# A nanobody against the helical surface of a P-II protein

The nanobody covered a largely helical surface of nitrogen regulatory protein P-II 1 from Bacteroidota, where acidic and basic side chains lay among serines and aliphatic residues.

Target sequence: MKKIEATIRSSKFDDVKEALHRIDIDYFTFFEVKGVGKEKTPEGFYRGAYYDLGSIPRIMLELVVPDDLVDKAVESILSSAKTGDIGDGKVFIYDVLSAIRIRTGEVGEAAL

Starting binder: EVQLVESGGGVVQPGGSLRLSCAASGFLIRDYALYWYRQAAGIERELIASIFRDGSTTYVDSVKGRFTISRDNSENTMYLQMNSLRAEDTGLYYCTALRVYLPGTPYKVDDYWGQGTLVTVSS

Predicted starting complex, target first:
Amino acid sequence: MKKIEATIRSSKFDDVKEALHRIDIDYFTFFEVKGVGKEKTPEGFYRGAYYDLGSIPRIMLELVVPDDLVDKAVESILSSAKTGDIGDGKVFIYDVLSAIRIRTGEVGEAAL
Amino acid sequence: EVQLVESGGGVVQPGGSLRLSCAASGFLIRDYALYWYRQAAGIERELIASIFRDGSTTYVDSVKGRFTISRDNSENTMYLQMNSLRAEDTGLYYCTALRVYLPGTPYKVDDYWGQGTLVTVSS
Repeated sequence: MKKIEATIRSSKFDDVKEALHRIDIDYFTFFEVKGVGKEKTPEGFYRGAYYDLGSIPRIMLELVVPDDLVDKAVESILSSAKTGDIGDGKVFIYDVLSAIRIRTGEVGEAAL
Repeated sequence: EVQLVESGGGVVQPGGSLRLSCAASGFLIRDYALYWYRQAAGIERELIASIFRDGSTTYVDSVKGRFTISRDNSENTMYLQMNSLRAEDTGLYYCTALRVYLPGTPYKVDDYWGQGTLVTVSS
């Protein structure tokens, strides 16, 4: 199992959600975030400190998928979230030791 | 040298059909997820159709039922059949090939793009 953690533009959330739905991935967690990126313009430097005055609104997506779906899920996120501009976000992929469904006690991929 | 070359664009009347081709060289498309994007003037590029390594396909609602993506791994070429064309289908059409290298950890992402072929739907 792998956990996929993706920051994407808030404006791309519906596109990413529909892309995941088209490959039968309908279960994920998301929340709103703001990020500070290293590709900021010099105008982001203010009073001796660097900060992002116009940070791009972002969504953090989190989902756990079986190993055989990781490629398809990541490729679907990448293809639907990309604009080519600064601030498109990042995808992180983690190993998951186990998953447990709280209601039933099912473990591993059965808990997904 | 890795290359994707689109062809088959042109001018067509509303209700007409076009077939776009995307010929790949320098890599084998069989190992890649393949996509069509379109970009109308003044707007962001839009993903419109996908075909995965397992042959499954997805479409955005605006083209579903009218457009068909396909791949011919033996010819190393992808296609987009576009039927019942509308004025809003006008734009520059890009083919792309994407591969995340798994299993385990993605050490590499191949993300190849063509230069685009223009489709104009006008009466």

Every structure and binding effect described here was computed rather than measured. Each mutant was compared with the reference, meaning the best design up to that point. Residues are numbered sequentially along each chain, without an antibody numbering scheme.

## 1. Glutamate in place of Arg53

Arg53, in the binder's CDR2, formed salt bridges with target Asp71 and Glu75. With glutamate there, the mutant was predicted to be a far poorer binder than the starting design, which remained the reference. No reliable bound arrangement emerged. The charge reversal probably turned attraction into repulsion.

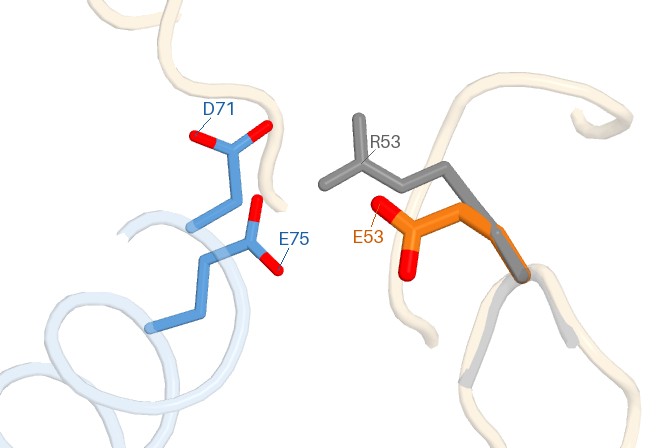
Binder Arg53 (gray) and its glutamate replacement (orange), overlaid on the earlier pose, with target Asp71 and Glu75 (blue). Here and below, any dashes link polar atoms that lie close in one sampled model; the text goes by what most predictions agree on, which may be fewer bonds.

## 2. Tryptophan in place of Asp111

Asp111 of CDR3 made a salt bridge with target Lys82. For the binder carrying tryptophan, predicted association was favored, and this mutant became the reference. Trp111 lay against target Leu78, Ser79 and Lys82, and binder Trp113 also met Lys82. The broad indole presumably buried enough surface to outweigh the lost ion pair.

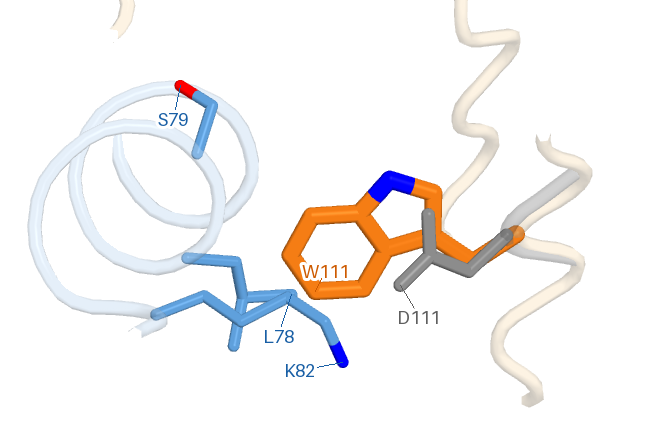
Tryptophan in place of Asp111, with target Leu78, Ser79 and Lys82.

## 3. Serine in place of Ala33

Ala33 of CDR1 only grazed target Glu75. Serine left an equally good predicted binder and was not kept. Its hydroxyl hydrogen-bonded to Glu75, perhaps merely repaying the cost of displacing water.

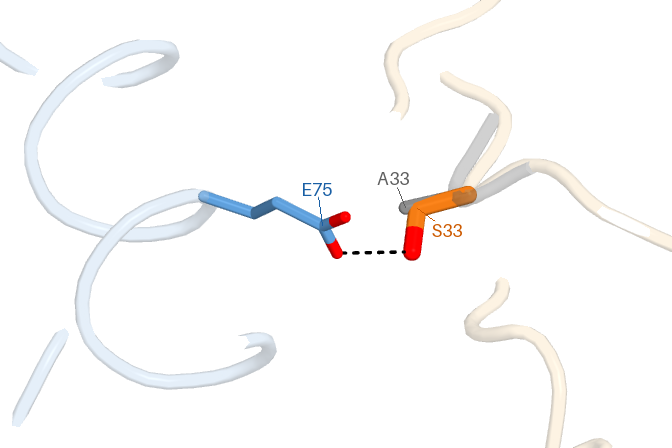
Serine in place of Ala33, with target Glu75.

## 4. Phenylalanine in place of Tyr59

Tyr59 of CDR2 hydrogen-bonded through its backbone to target Arg22. With phenylalanine, computed affinity was retained, and the reference stood. The bond persisted, as expected for a contact that did not involve the tyrosine hydroxyl.

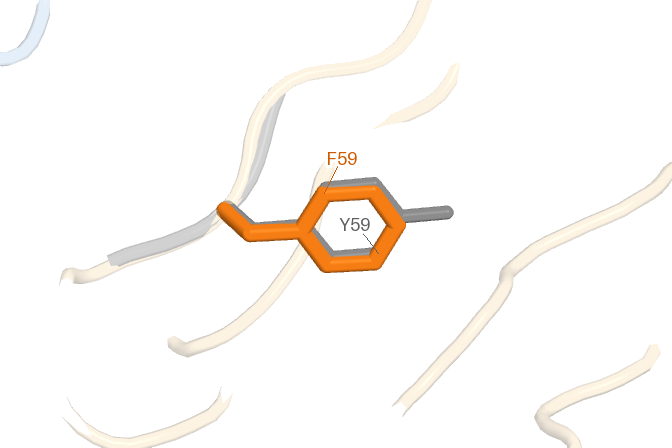
Phenylalanine in place of binder Tyr59, with no target residue near enough to draw.

## 5. Leucine in place of Val100

Val100 of CDR3 rested on target Val74 and Glu75, its backbone hydrogen-bonded to the latter. Following mutation to leucine, the complex showed improved predicted binding, and Leu100 was carried forward. It touched both residues and reached target Asp71, although the backbone bond was absent. The longer side chain probably covered the helix more fully.

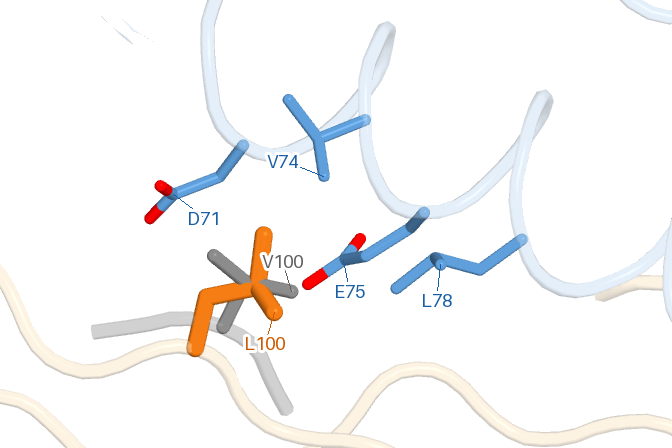
Leucine in place of Val100, with target Asp71, Val74, Glu75 and Leu78.

## 6. Lysine in place of Leu102

By this stage, Leu102 of CDR3 only brushed target Asp71. Lysine gave a better predicted binder, which became the reference. Lys102 made no lasting target contact, but binder Leu100 reached target Val70 and Ile93 and recovered its backbone bond to Glu75. The loop may have settled differently, or the positive charge may have suited the acidic neighborhood.

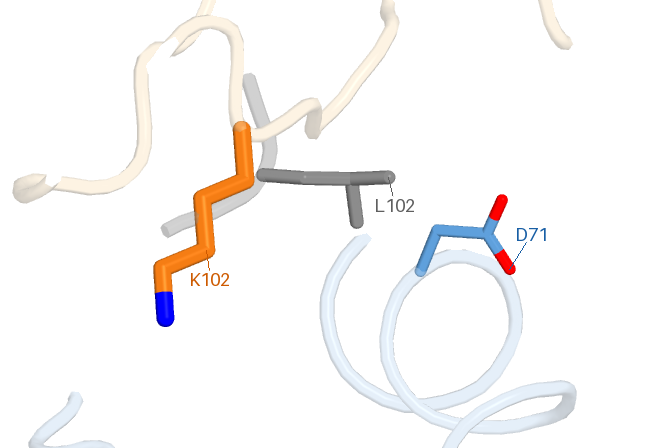
Lysine in place of Leu102, with target Asp71.

## 7. Methionine in place of Arg99

Arg99 of CDR3 had marginal contact with target Glu75. For the methionine mutant, modelled association was disfavored, so arginine stayed. Met99 found no steady partner. Binder Ala33 and Val60 gained contact with target Glu75 and Arg22, respectively, but binder Leu47 left target Ser80, and binder Leu100 lost target Val70 and its backbone bond to Glu75. Arginine may have supplied useful charge or supported the loop.

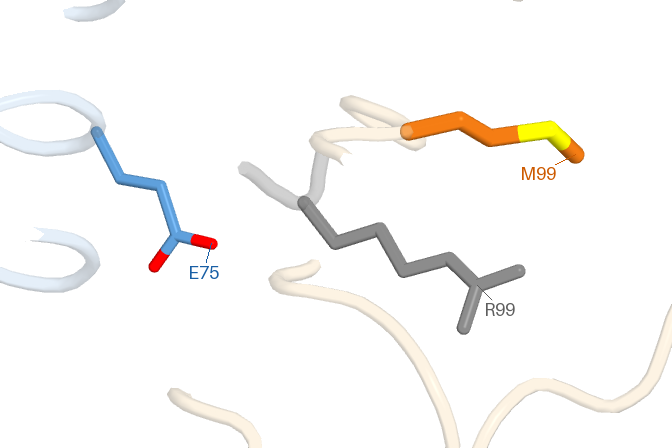
Methionine in place of Arg99, with target Glu75.

## 8. Serine in place of Leu100

Binder Leu100 contacted target Val70, Asp71, Val74, Glu75 and Ile93. Serine left a weaker predicted binder and was discarded. It kept only the contacts with Val74 and Glu75, including the backbone bond, while binder Arg53 lost its bridge to Asp71. As with valine, a shorter side chain apparently covered too little of this partly nonpolar patch.

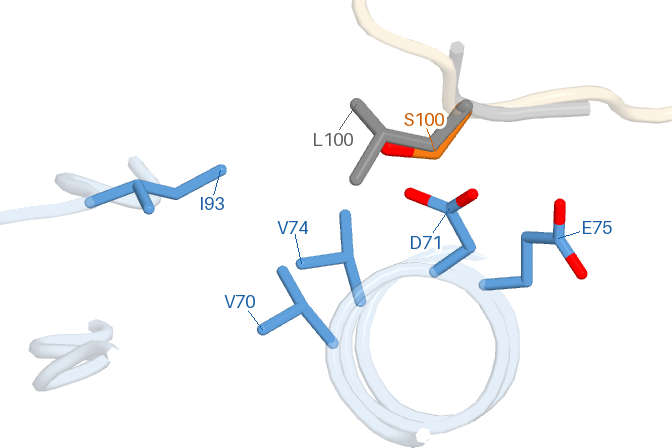
Serine in place of Leu100, with target Val70, Asp71, Val74, Glu75 and Ile93.

## 9. Tryptophan in place of Tyr59

Binder Tyr59 still held target Arg22 through its backbone. Predicted affinity was retained with tryptophan, which was not adopted. The hydrogen bond again survived, suggesting that the choice of aromatic ring mattered little.

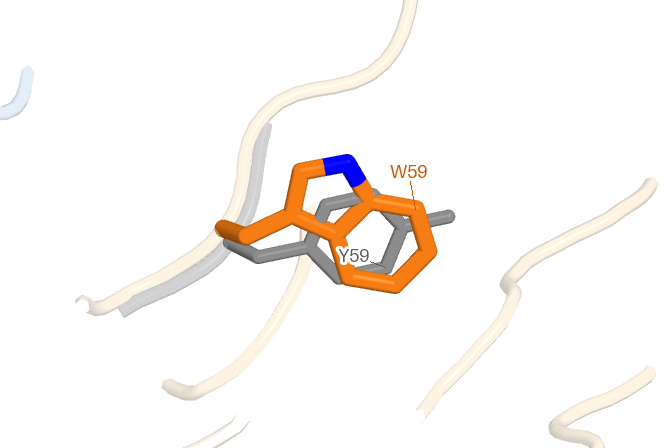
Tryptophan in place of binder Tyr59, with no target residue close enough to show.

## 10. Glutamine in place of Ser56

In the reference, Ser56 of CDR2 scarcely reached target Lys72. Following mutation to glutamine, the complex showed improved computed binding, and this mutant became the reference. Gln56 hydrogen-bonded to Lys72 and to the backbone of target Arg22. Its longer reach and its amide, both donor and acceptor, probably allowed it to link the two helical segments.

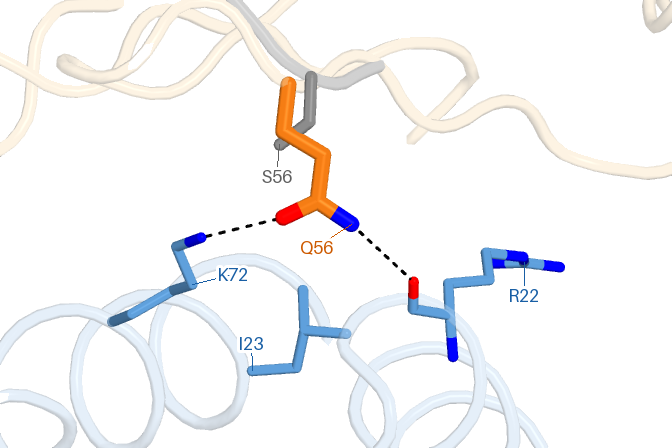
Glutamine in place of Ser56, with target Arg22, Ile23 and Lys72.

## 11. Asparagine in place of Phe52

Phe52 of CDR2 lay against target Ile23 and Lys72. Asparagine gave a poorer predicted binder and was rejected. Asn52 merely skimmed Lys72, so lost nonpolar packing was the likely cause. Elsewhere, binder Leu100 lost target Ile93, and binder Glu44 traded its bridge with target Lys12 for a position against Thr83, near the like-charged Asp85.

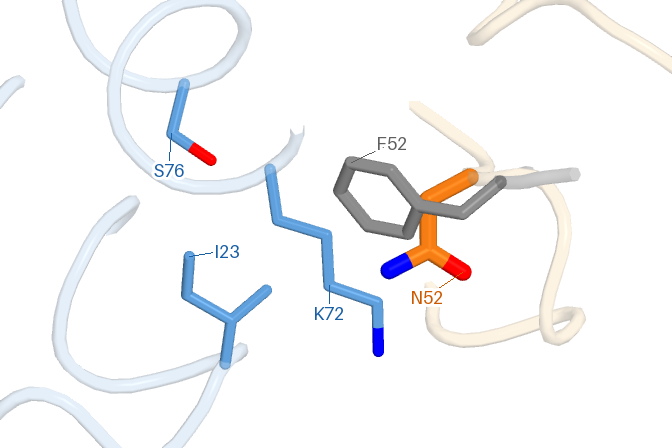
Asparagine in place of Phe52, with target Ile23, Lys72 and Ser76.

## 12. Alanine in place of Tyr35

Tyr35 of CDR1 rested on target Ser79. For the binder carrying alanine, predicted association was on par with the reference, which stood. Ala35 had no persistent target contact, implying that the ring had contributed little.

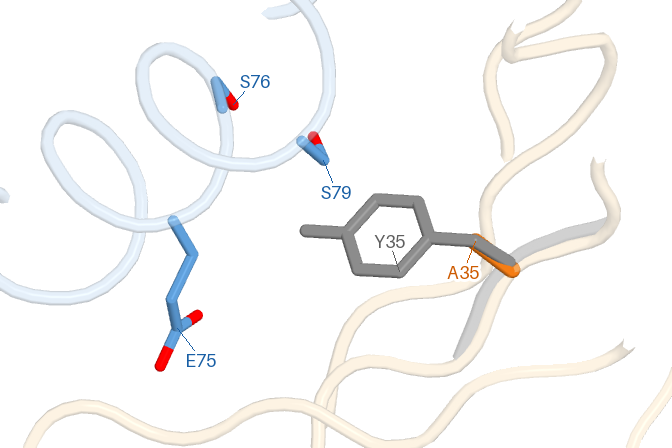
Alanine in place of Tyr35, with target Glu75, Ser76 and Ser79.

## 13. Leucine in place of Thr58

Thr58 of CDR2 sat against target Arg22. Leucine left a weaker predicted binder, so threonine stayed. Leu58 still touched Arg22, but binder Gln56 lost its bond to that residue's backbone, and binder Arg53 lost its bridge to target Asp71. The added bulk may have shifted CDR2.

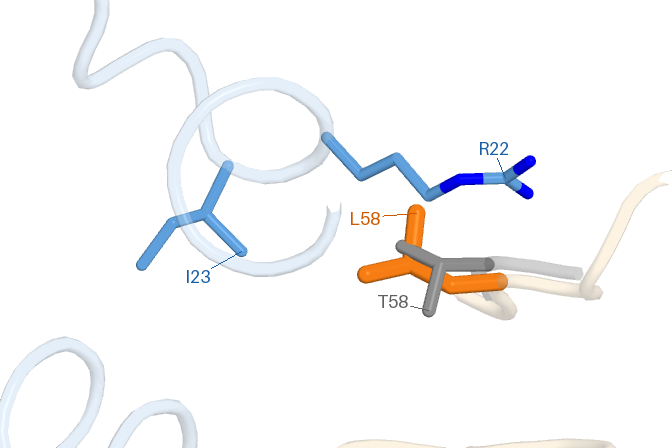
Leucine in place of Thr58, with target Arg22 and Ile23.

## 14. Aspartate in place of Ala33

Binder Ala33 lay at the edge of contact with target Glu75. With aspartate, computed affinity was greatly diminished, and the mutation was dropped. Asp33 put a negative charge beside Glu75, while binder Leu100 lost target Ile93 and binder Glu44 gained target Thr83. Because neutral serine had been tolerated, repulsion was the likeliest explanation.

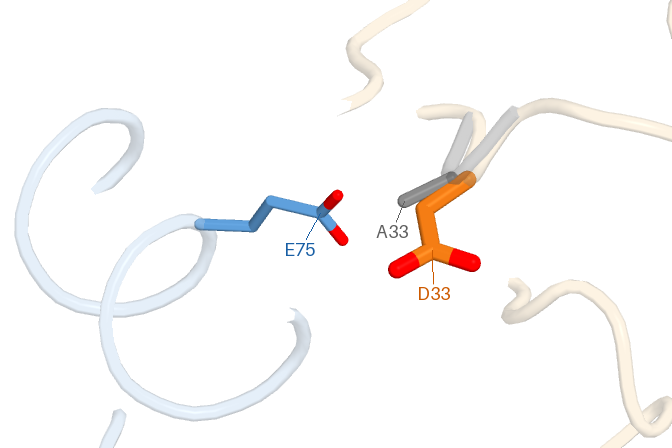
Aspartate in place of Ala33, with target Glu75.

## 15. Serine in place of Tyr35

Binder Tyr35 contacted target Ser79. Following mutation to serine, the complex showed essentially unchanged predicted binding, and tyrosine was kept. Like alanine, serine made no steady target contact, again suggesting a dispensable ring.

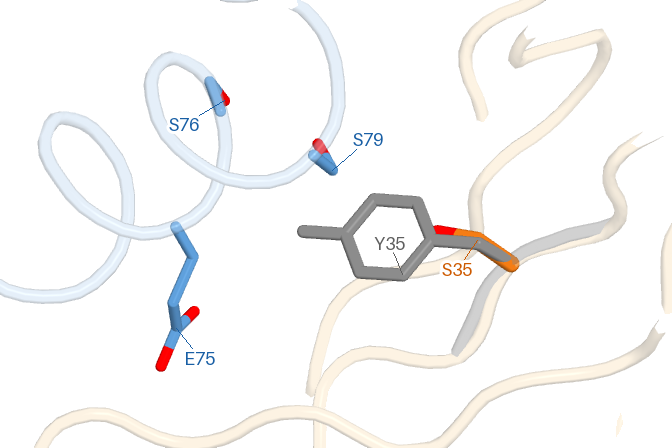
Serine in place of Tyr35, with target Glu75, Ser76 and Ser79.

## 16. Histidine in place of Tyr35

Histidine put a smaller ring where binder Tyr35 met target Ser79. The mutant was predicted to bind on par with the reference and was not adopted. His35 preserved the contact, which seemed to matter little whether present or absent.

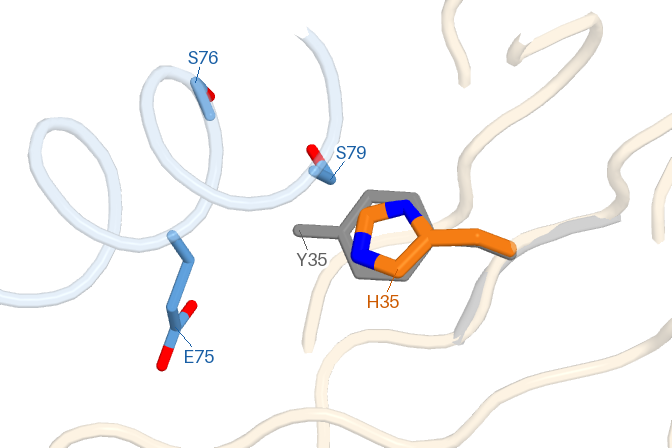
Histidine in place of Tyr35, with target Glu75, Ser76 and Ser79.

## 17. Asparagine in place of Arg99

Binder Arg99 touched target Glu75 only lightly. For the binder carrying asparagine, predicted association was disfavored, and the reference stood. Asn99 also grazed Glu75, but binder Leu100 lost target Asp71 and Ile93. Direct contacts at position 99 did not explain the result. Both neutral replacements disturbed Leu100, suggesting that arginine acted through loop shape or longer-range attraction.

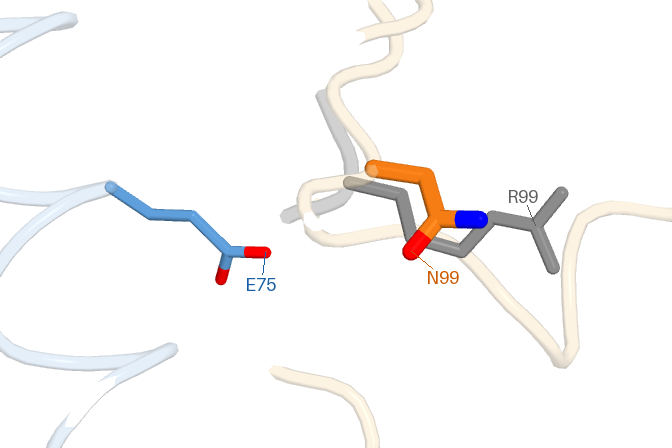
Asparagine in place of Arg99, with target Glu75.

## The final design and the target's preferences

The best design came from mutant 10 and combined Gln56, Leu100, Lys102 and Trp111. It was predicted to bind far better than the starting nanobody, with a confidently modelled interface.

Final binder: EVQLVESGGGVVQPGGSLRLSCAASGFLIRDYALYWYRQAAGIERELIASIFRDGQTTYVDSVKGRFTISRDNSENTMYLQMNSLRAEDTGLYYCTALRLYKPGTPYKVDWYWGQGTLVTVSS

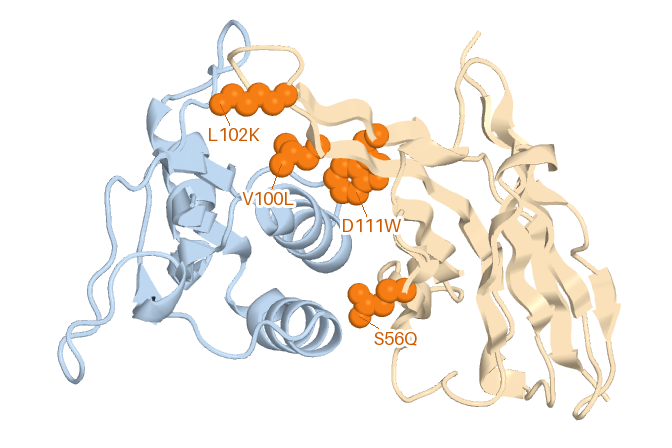
The final complex, with the target pale blue, the binder pale orange and the mutated side chains as orange spheres.

The predictions favored substantial nonpolar side chains at three binder positions: phenylalanine at 52 against target Ile23 and Lys72, leucine at 100 over target Val70, Val74 and Ile93, and tryptophan at 111 across target Leu78, Ser79 and Lys82. They also favored arginine at 53 to pair with target Asp71 and Glu75, glutamine at 56 to link target Arg22 and Lys72, and basic residues at 99 and 102, despite their scant direct contact.

Binder position 35 tolerated smaller residues, and 59 accepted other aromatics. The predictions argued against small polar residues at 52 or 100, leucine at 58, loss of arginine at 99 and, above all, negative charge at 33 or 53, facing the target's acidic patch.